# Editing a nanobody against a nucleotidyltransferase family protein

The target, a nucleotidyltransferase family protein from Alphaproteobacteria: MDQHLPALATASLAEQQQALAGIVLADPDLSAIVDLIADQDLPDGWLVAGAIYQTVWNRIAGHRRQTGIKDYDVIYFDPDTSYEAEDRVIRRMEAACRPLGLAVEVRNQARVHLWYEERFGFPIAPLTSSAESLLFYASTTHSVGVRRNAAGGLDMLAPYGLADVFAMHLRPNRLRPNGPSHDAKARRCLVTWPMLTVEWW

The starting binder, a 118-residue nanobody: QVQLVEYGGGSVQAGGYLRLSCVASGSFSSIYAVGWYRQAPGKERELVASILSNGSTKYADSVKGRFTISRDNAKNTVYLQMNSLKPEDTAVYYCAALVLRGKGRTYWGQGTQVTVSS

Predicted starting complex, target first:
């Protein structure tokens, strides 16, 4: 059990970022995906959300490191919004992930507005960057991203900070009508991490 | 460019063992990960085991406790030790390698047959 990790909920952002970077770089699956994103030279490419905070929660809970982690969410931003361009990136990433034994989900953030309304029931304006998409995730707790930087460490996106990740607290994002998505995701997360606290919609 | 050749396939009786080798030509240090896959006739190719350059391993549930993946960097070789073989392990076994050189390239071997008789 890593008992020091929950105490980081009240630490500085810099301390929280250092701890998260250590977790990501020590995890063979997370580190492999961030290496692959850099090697693929994906424009504005990031590993985001699920696998990142779930790995932290597995460490806090004393679970096996991959408990509840089904796939790895990768985002990028390319103004070529054609279906065919995104499909080529998806296929290339999936092929590269086969020797890793990992399932990856890859999405061009420049295309999100083209399918968002059908999936979530309301339209959105086109995004302008990968970082912008994290502003609107259904739970602010989930809005985390990492990538390799030129120095060999990690760049991070955490527009709502990292305190809720280390506190194991799920907080809804009220910038959009996220109630159904937030509450459903929180219920699923509670099955694997019953110690989570949830702010319900 | 990396080429992969599998060795060590053959026929054994159930309960037996085999060790497969995946030998890489080219710089083994450029290989980030190696995975073993298998494909039985009429079935989809499935992951059996994988090993990263840092030694981390993963296994399919169907082979956990029976199969062990390992690597020998001096010999440019990844091994799959297969113990307690069952007839359902009968397949062509392939190795696949991921090389990180500016777009992540995957290379496949041509495969080696493993046949387990009851």

The site centred on two helical stretches of the target. One offered Pro28, Ala32 and Leu36 among the acidic Asp29, Asp35 and Asp39. The other ran from Ala95 through Arg98 and Pro99 to Leu100. The nanobody met them with all three CDR loops and part of its framework.

All structures and binding effects here were predicted, and none were measured. Numbering is sequential along each chain, with no antibody scheme, and residues belong to the binder unless assigned to the target. Each mutant was built on and compared with the baseline, the best design up to that point.

Mutant 1. p.Ser30Leu + p.Arg101Lys + p.Lys103Gly ranked far lower than the starting design. In CDR3, Arg101 and Lys103 had made backbone hydrogen bonds to target Asp39, with Lys103 also reaching target Gln40. Ser30 in CDR1 had no steady contact. The mutant yielded no reliable pose, so no single edit could be blamed.

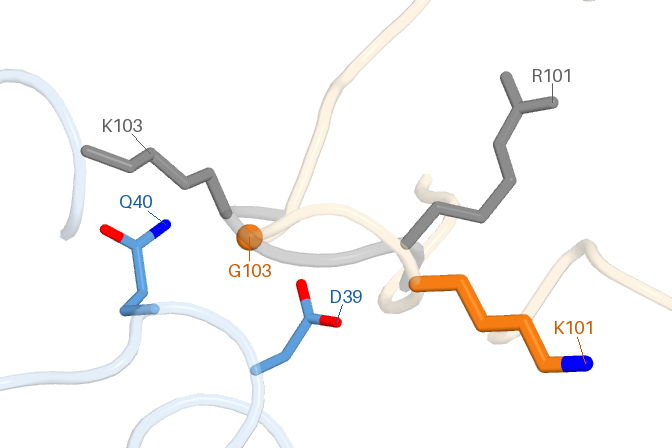
Close-up of p.Arg101Lys + p.Lys103Gly laid onto the earlier pose near target Asp39 and Gln40, with old side chains gray, new ones orange and target residues blue. In every panel, a dashed line is a polar contact in that particular model; the text counts only contacts that most of the models share.

Mutant 2. p.Leu52Tyr left computed binding about unchanged. In CDR2, tyrosine kept leucine's packing on target Pro28, reached target Leu100 and hydrogen-bonded to target Asp29. Meanwhile Tyr32 lost target Leu100 and Thr106 lost its bond to target Ala95, perhaps cancelling the gains. The baseline stayed.

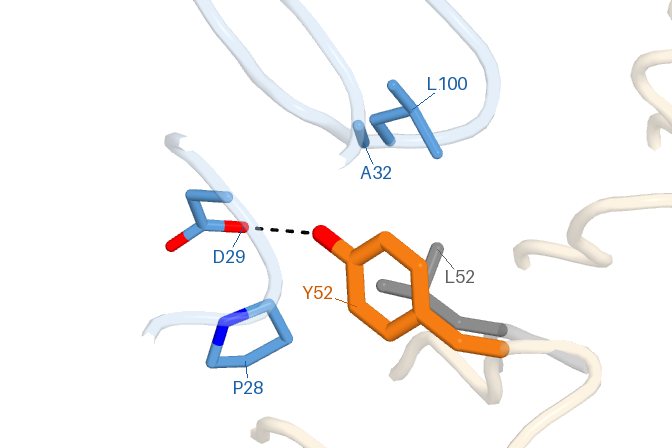
p.Leu52Tyr with target Pro28, Asp29, Ala32 and Leu100.

Mutant 3. p.Tyr32Lys + p.Asn54Glu + p.Arg101Lys was predicted to boost binding greatly and became the baseline. Lys32 in CDR1 still packed on target Ala32 but lacked tyrosine's contacts with target Asp35 and Leu100. Glu54 in CDR2 gained packing on target Pro28, while Lys101 only grazed target Asp39. Lysine may suit this acidic surface, but the contacts did not explain so large a gain.

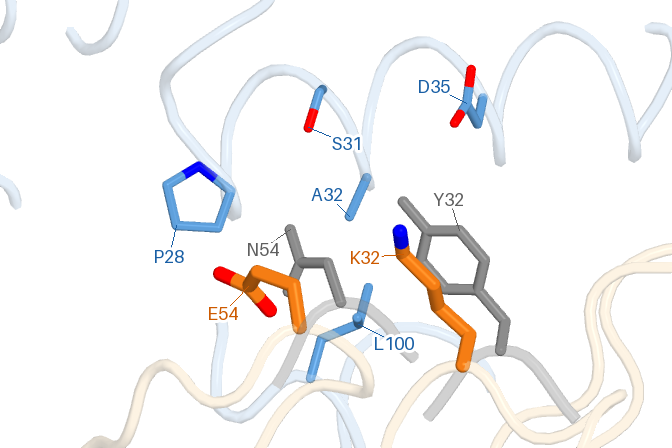
p.Tyr32Lys + p.Asn54Glu with target Pro28, Ala32, Asp35 and Leu100.

Mutant 4. With p.Leu52Tyr + p.Gly102Leu + p.Lys103Gly, computed binding went up sharply, and all three edits were carried forward. Tyr52 again added a hydrogen bond to target Asp29. The backbone of Leu102 bonded to target Asp39, as did that of Gly103, which gave up target Gln40. Elsewhere, Lys32 gained a salt bridge to target Asp35 and a bond to target Ser31, and Tyr37 added a bond to target Arg98. Since Tyr52 alone had been neutral on the starting design, the gain probably depended on the surrounding edits.

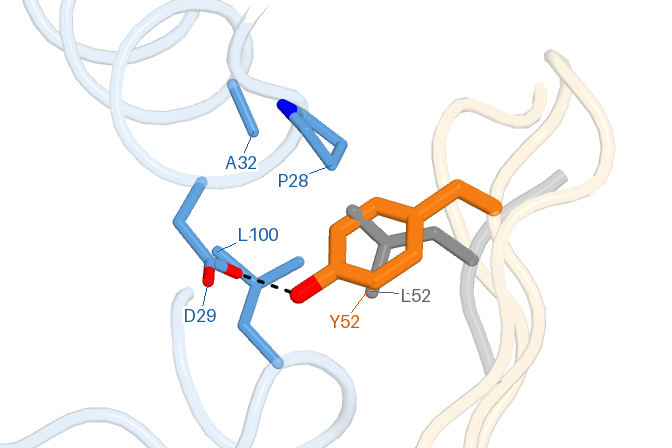
p.Leu52Tyr beside target Pro28, Asp29, Ala32 and Leu100.

Mutant 5. p.Ala97Ile was computed to be highly unfavorable. Both residues merely brushed target Pro99 from the base of CDR3, so the extra bulk added no real contact of its own. Lys32, Tyr37 and Ser50 each lost a hydrogen bond, suggesting that the branched side chain shifted the binding face.

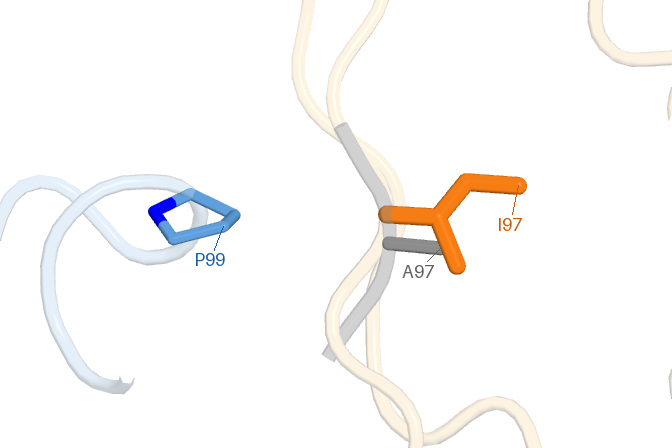
p.Ala97Ile with target Pro99.

Mutant 6. p.Ser50Glu + p.Ser56Ala + p.Leu98Gln ranked far lower. Ser50 had bonded to the backbone of target Pro99, Ser56 had rested on target Pro28, and Leu98 had packed on target Ala96 and Leu100. No dependable pose emerged. Glutamate cannot donate serine's hydrogen bond, and polar glutamine is a poor match for a hydrophobic patch, so either may have contributed.

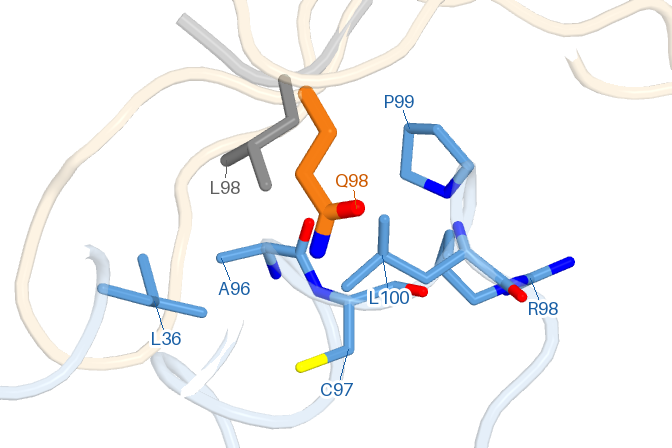
p.Leu98Gln laid onto the earlier pose near target Leu36, Ala96, Pro99 and Leu100.

Mutant 7. p.Ser56Met + p.Leu98Ser + p.Thr106Ser was predicted to diminish binding severely, and its placement was uncertain. Thr106 in CDR3 had bonded to the backbone of target Ala95 and Ala96 while packing on target Ala96 and Pro99. Serines at 98 and 106 plausibly left too little nonpolar surface against this helix, though the larger Met56 could also have interfered.

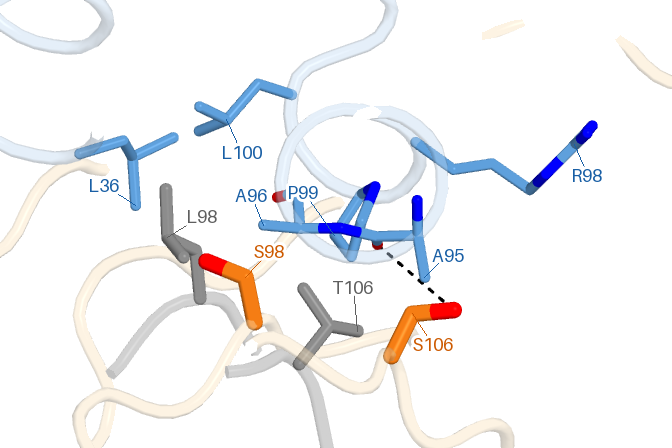
p.Leu98Ser + p.Thr106Ser with target Ala95, Ala96, Pro99 and Leu100.

Mutant 8. p.Lys32Tyr + p.Tyr52Leu + p.Gly103Lys, which restored three starting residues, sent computed binding far down. Tyr32 packed on target Ala32 and Leu100 but lacked lysine's links to target Ser31 and Asp35. Leu52 lost target Asp29, while the backbone of Lys103 regained target Gln40. Trading polar contacts with the aspartates for packing was one likely cost.

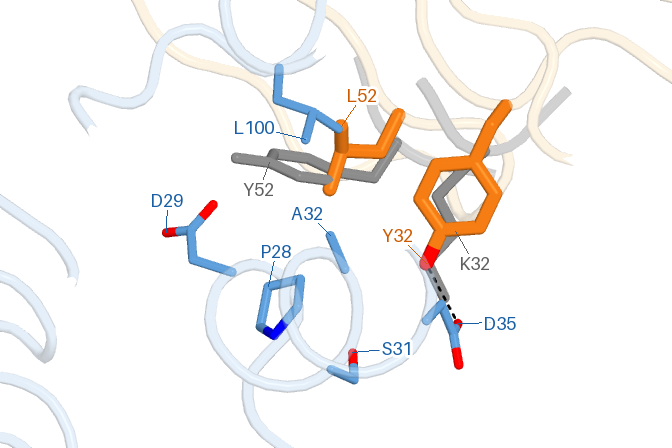
p.Lys32Tyr + p.Tyr52Leu with target Asp29, Ser31, Asp35 and Leu100.

Mutant 9. p.Ser50Leu + p.Ala97Leu + p.Gly104Ser was computed to be very unfavorable. Leu50 exchanged the bond to target Pro99 for packing on target Leu100, and Leu97 made no lasting contact. In CDR3, Ser104 kept glycine's backbone bond to target Asp39 but lost target Gln40. Framework Tyr37 also lost its bonds to target Arg98, suggesting that the larger side chains displaced the interface.

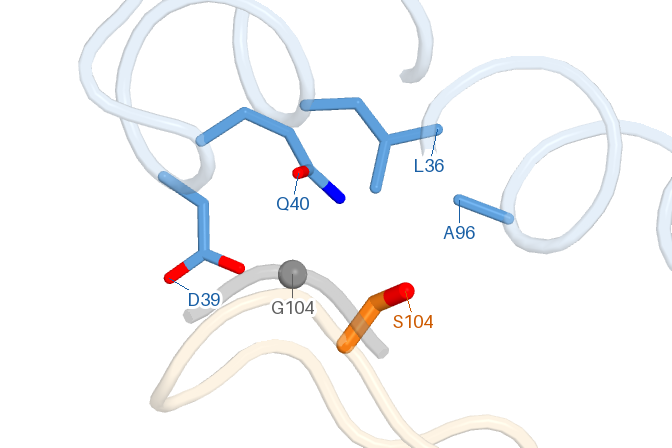
p.Gly104Ser with target Leu36, Asp39, Gln40 and Ala96.

Mutant 10. p.Gly35Met ranked far lower. At the end of CDR1, glycine had scarcely reached target Pro99, whereas methionine packed on target Pro99 and Leu100. However, Tyr37 lost its packing on target Arg98, and Ser50 lost its bond to target Pro99. The new side chain seemed to act as a wedge where the target needed room.

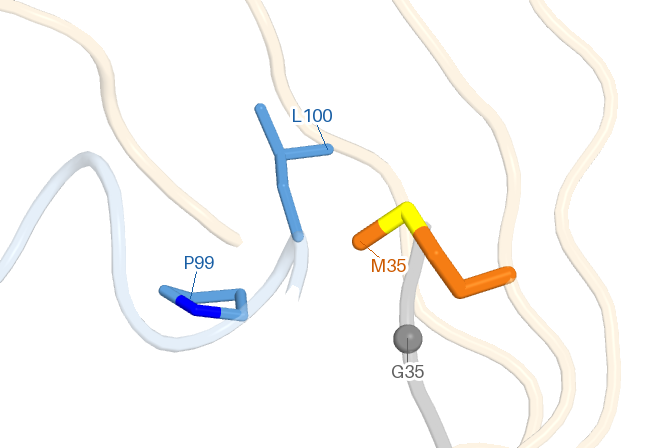
p.Gly35Met with target Pro99 and Leu100.

Mutant 11. For p.Val34Thr + p.Tyr52Arg + p.Leu100Gly, computed binding fell steeply, and no pose could be trusted. Val34 in CDR1 had been marginal to the interface, but Tyr52 had covered target Pro28, Asp29 and Leu100, and the binder's Leu100 had lain against target Asp35 and Asp39. Lost packing or a loosened CDR3 could have outweighed any attraction between arginine and the acidic surface.

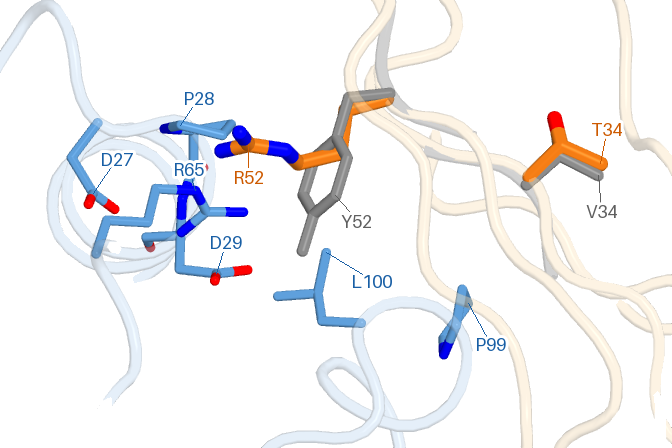
p.Val34Thr + p.Tyr52Arg laid onto the earlier pose near target Pro28, Asp29, Pro99 and Leu100.

Mutant 12. p.Tyr52Thr + p.Glu54Asp + p.Lys101Gly ranked about level with the baseline and was not adopted. Thr52 retained only target Pro28, Asp54 packed on that same proline, and Gly101 preserved the backbone bond to target Asp39. Tyrosine was thus dispensable in this combination. The bonds lost in mutant 5 disappeared here too, so their loss alone did not determine the ranking.

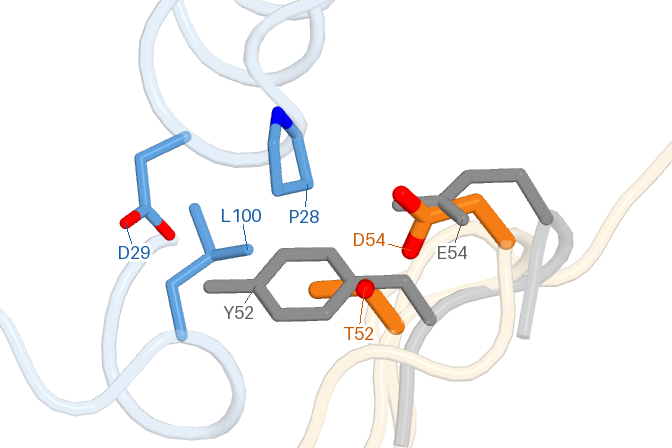
p.Tyr52Thr + p.Glu54Asp with target Pro28, Asp29 and Leu100.

Mutant 13. p.Lys32Arg + p.Gly35Ser + p.Gly103Ser was predicted to diminish binding. Arg32 reproduced lysine's contacts, including the salt bridge to target Asp35. Ser35 bonded to the backbone of target Pro99 while Ser50 let go of it, and the backbone bond at 103 moved from target Asp39 to Gln40. The replaced glycines looked the likelier cause, although neither edit was isolated.

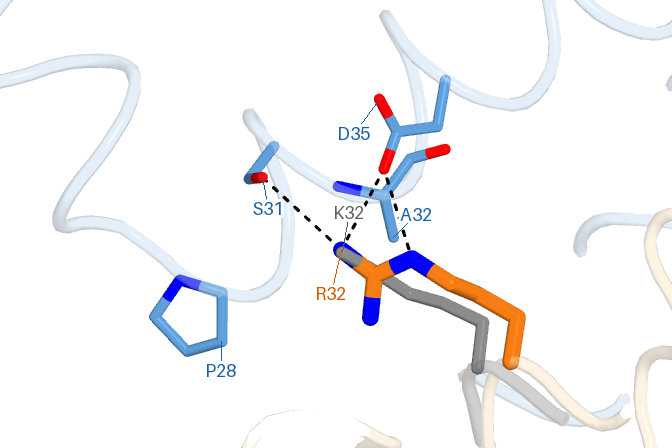
p.Lys32Arg with target Pro28, Ser31, Ala32 and Asp35.

Mutant 14. p.Gly104Tyr made computed binding go down sharply and left no credible pose. Gly104 had held its backbone against target Asp39 and Gln40. That close approach probably left no space for a ring, or required a backbone shape that glycine adopts most easily.

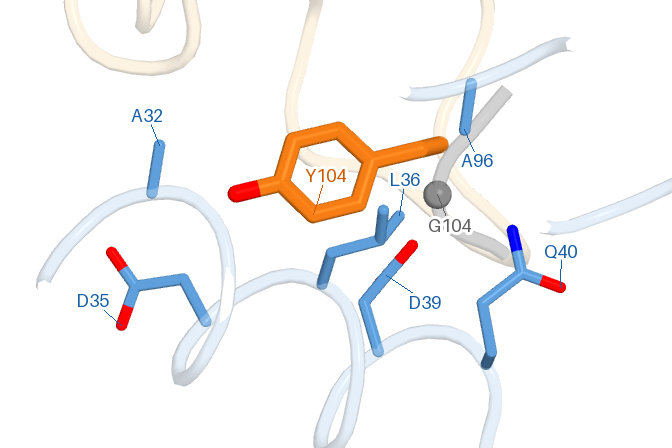
p.Gly104Tyr with target Asp35, Leu36, Asp39 and Gln40.

Mutant 15. p.Gly35Phe was computed to be strongly unfavorable, and the complex could not be modelled with confidence. As with methionine, the likely problem was bulk in the narrow space that glycine had left beside target Pro99.

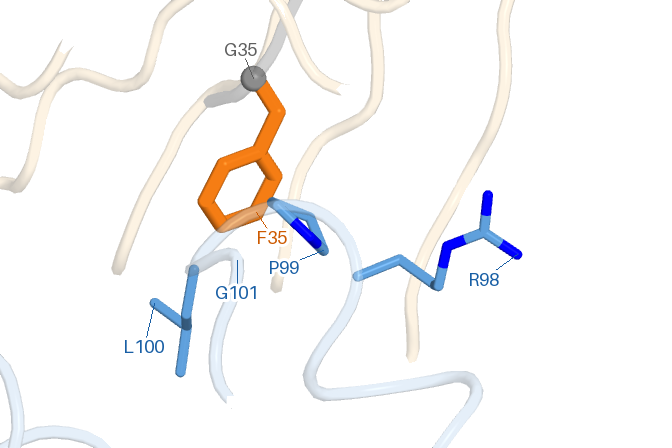
p.Gly35Phe laid onto the earlier pose near target Arg98, Pro99, Leu100 and Gly101.

Mutant 16. p.Lys101Gly ranked higher and became the baseline. Glycine kept the backbone bond to target Asp39, so that contact needed no lysine side chain. Leu102 lost its own bond to the same aspartate, and the contacts did not account for the improvement. Glycine may have eased the turn of CDR3, a benefit possibly masked by the other edits in mutant 12.

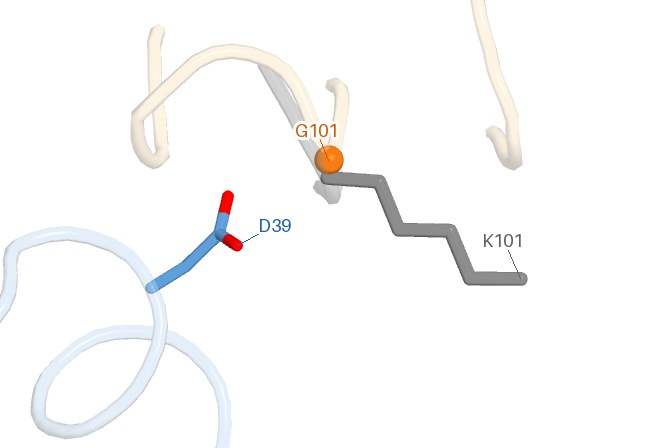
p.Lys101Gly with target Asp39.

Mutant 17. p.Val34Trp + p.Tyr52Thr + p.Gly104Val was predicted to diminish binding greatly, with no reliable pose. The edits added bulk at 34 near target Pro99, removed the ring beside target Asp29 and replaced the glycine facing target Asp39 and Gln40. Thr52 had been tolerated in mutant 12, making Trp34 and Val104 the stronger suspects.

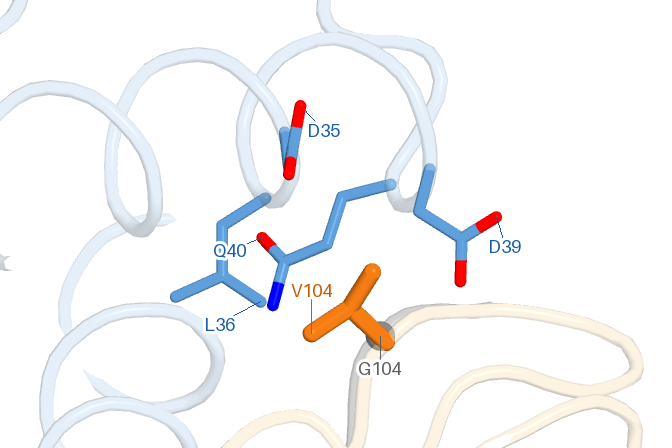
p.Gly104Val laid onto the earlier pose near target Asp35, Leu36, Asp39 and Gln40.

The best design was mutant 16, which ranked far higher than the start and had a confidently modelled interface. Relative to the start, it carried p.Tyr32Lys + p.Leu52Tyr + p.Asn54Glu + p.Arg101Gly + p.Gly102Leu + p.Lys103Gly.

Its sequence: QVQLVEYGGGSVQAGGYLRLSCVASGSFSSIKAVGWYRQAPGKERELVASIYSEGSTKYADSVKGRFTISRDNAKNTVYLQMNSLKPEDTAVYYCAALVLGLGGRTYWGQGTQVTVSS

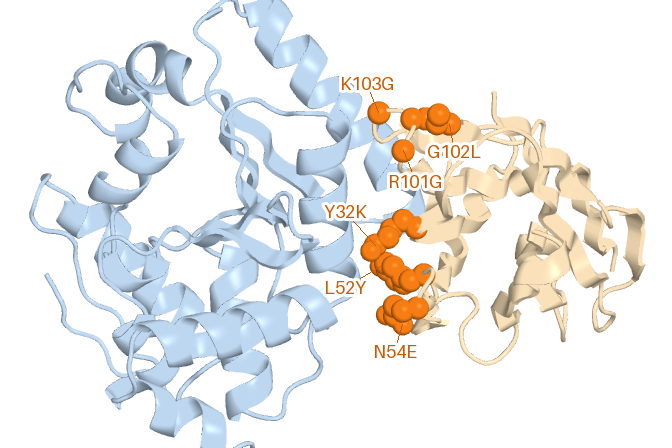
The final complex, with the target pale blue, the binder pale orange and side chains that differ from the start as orange spheres.

Against this target, the predictions favor positive side chains at 32 and 58, here lysines, to pair with target Asp35 and Asp29. Tyr52 and Glu54 cover target Pro28, with tyrosine also bonding to target Asp29, although smaller residues were tolerated in one combination. Target Asp39 and Gln40 are best met by CDR3 backbone, with glycines at 101, 103 and 104 and the binder's Leu100 packed alongside.

On the other helix, the predictions favor keeping hydrophobic Leu98 against target Ala96 and Leu100, with Thr106 and Ser50 bonding to the target backbone, though these positions were only edited in combinations. Framework Tyr37 and Trp108, never edited, pack on target Arg98. The clearest thing to avoid is added bulk at Gly35, Ala97 or Gly104, where single edits greatly diminished predicted binding even when they created new contacts.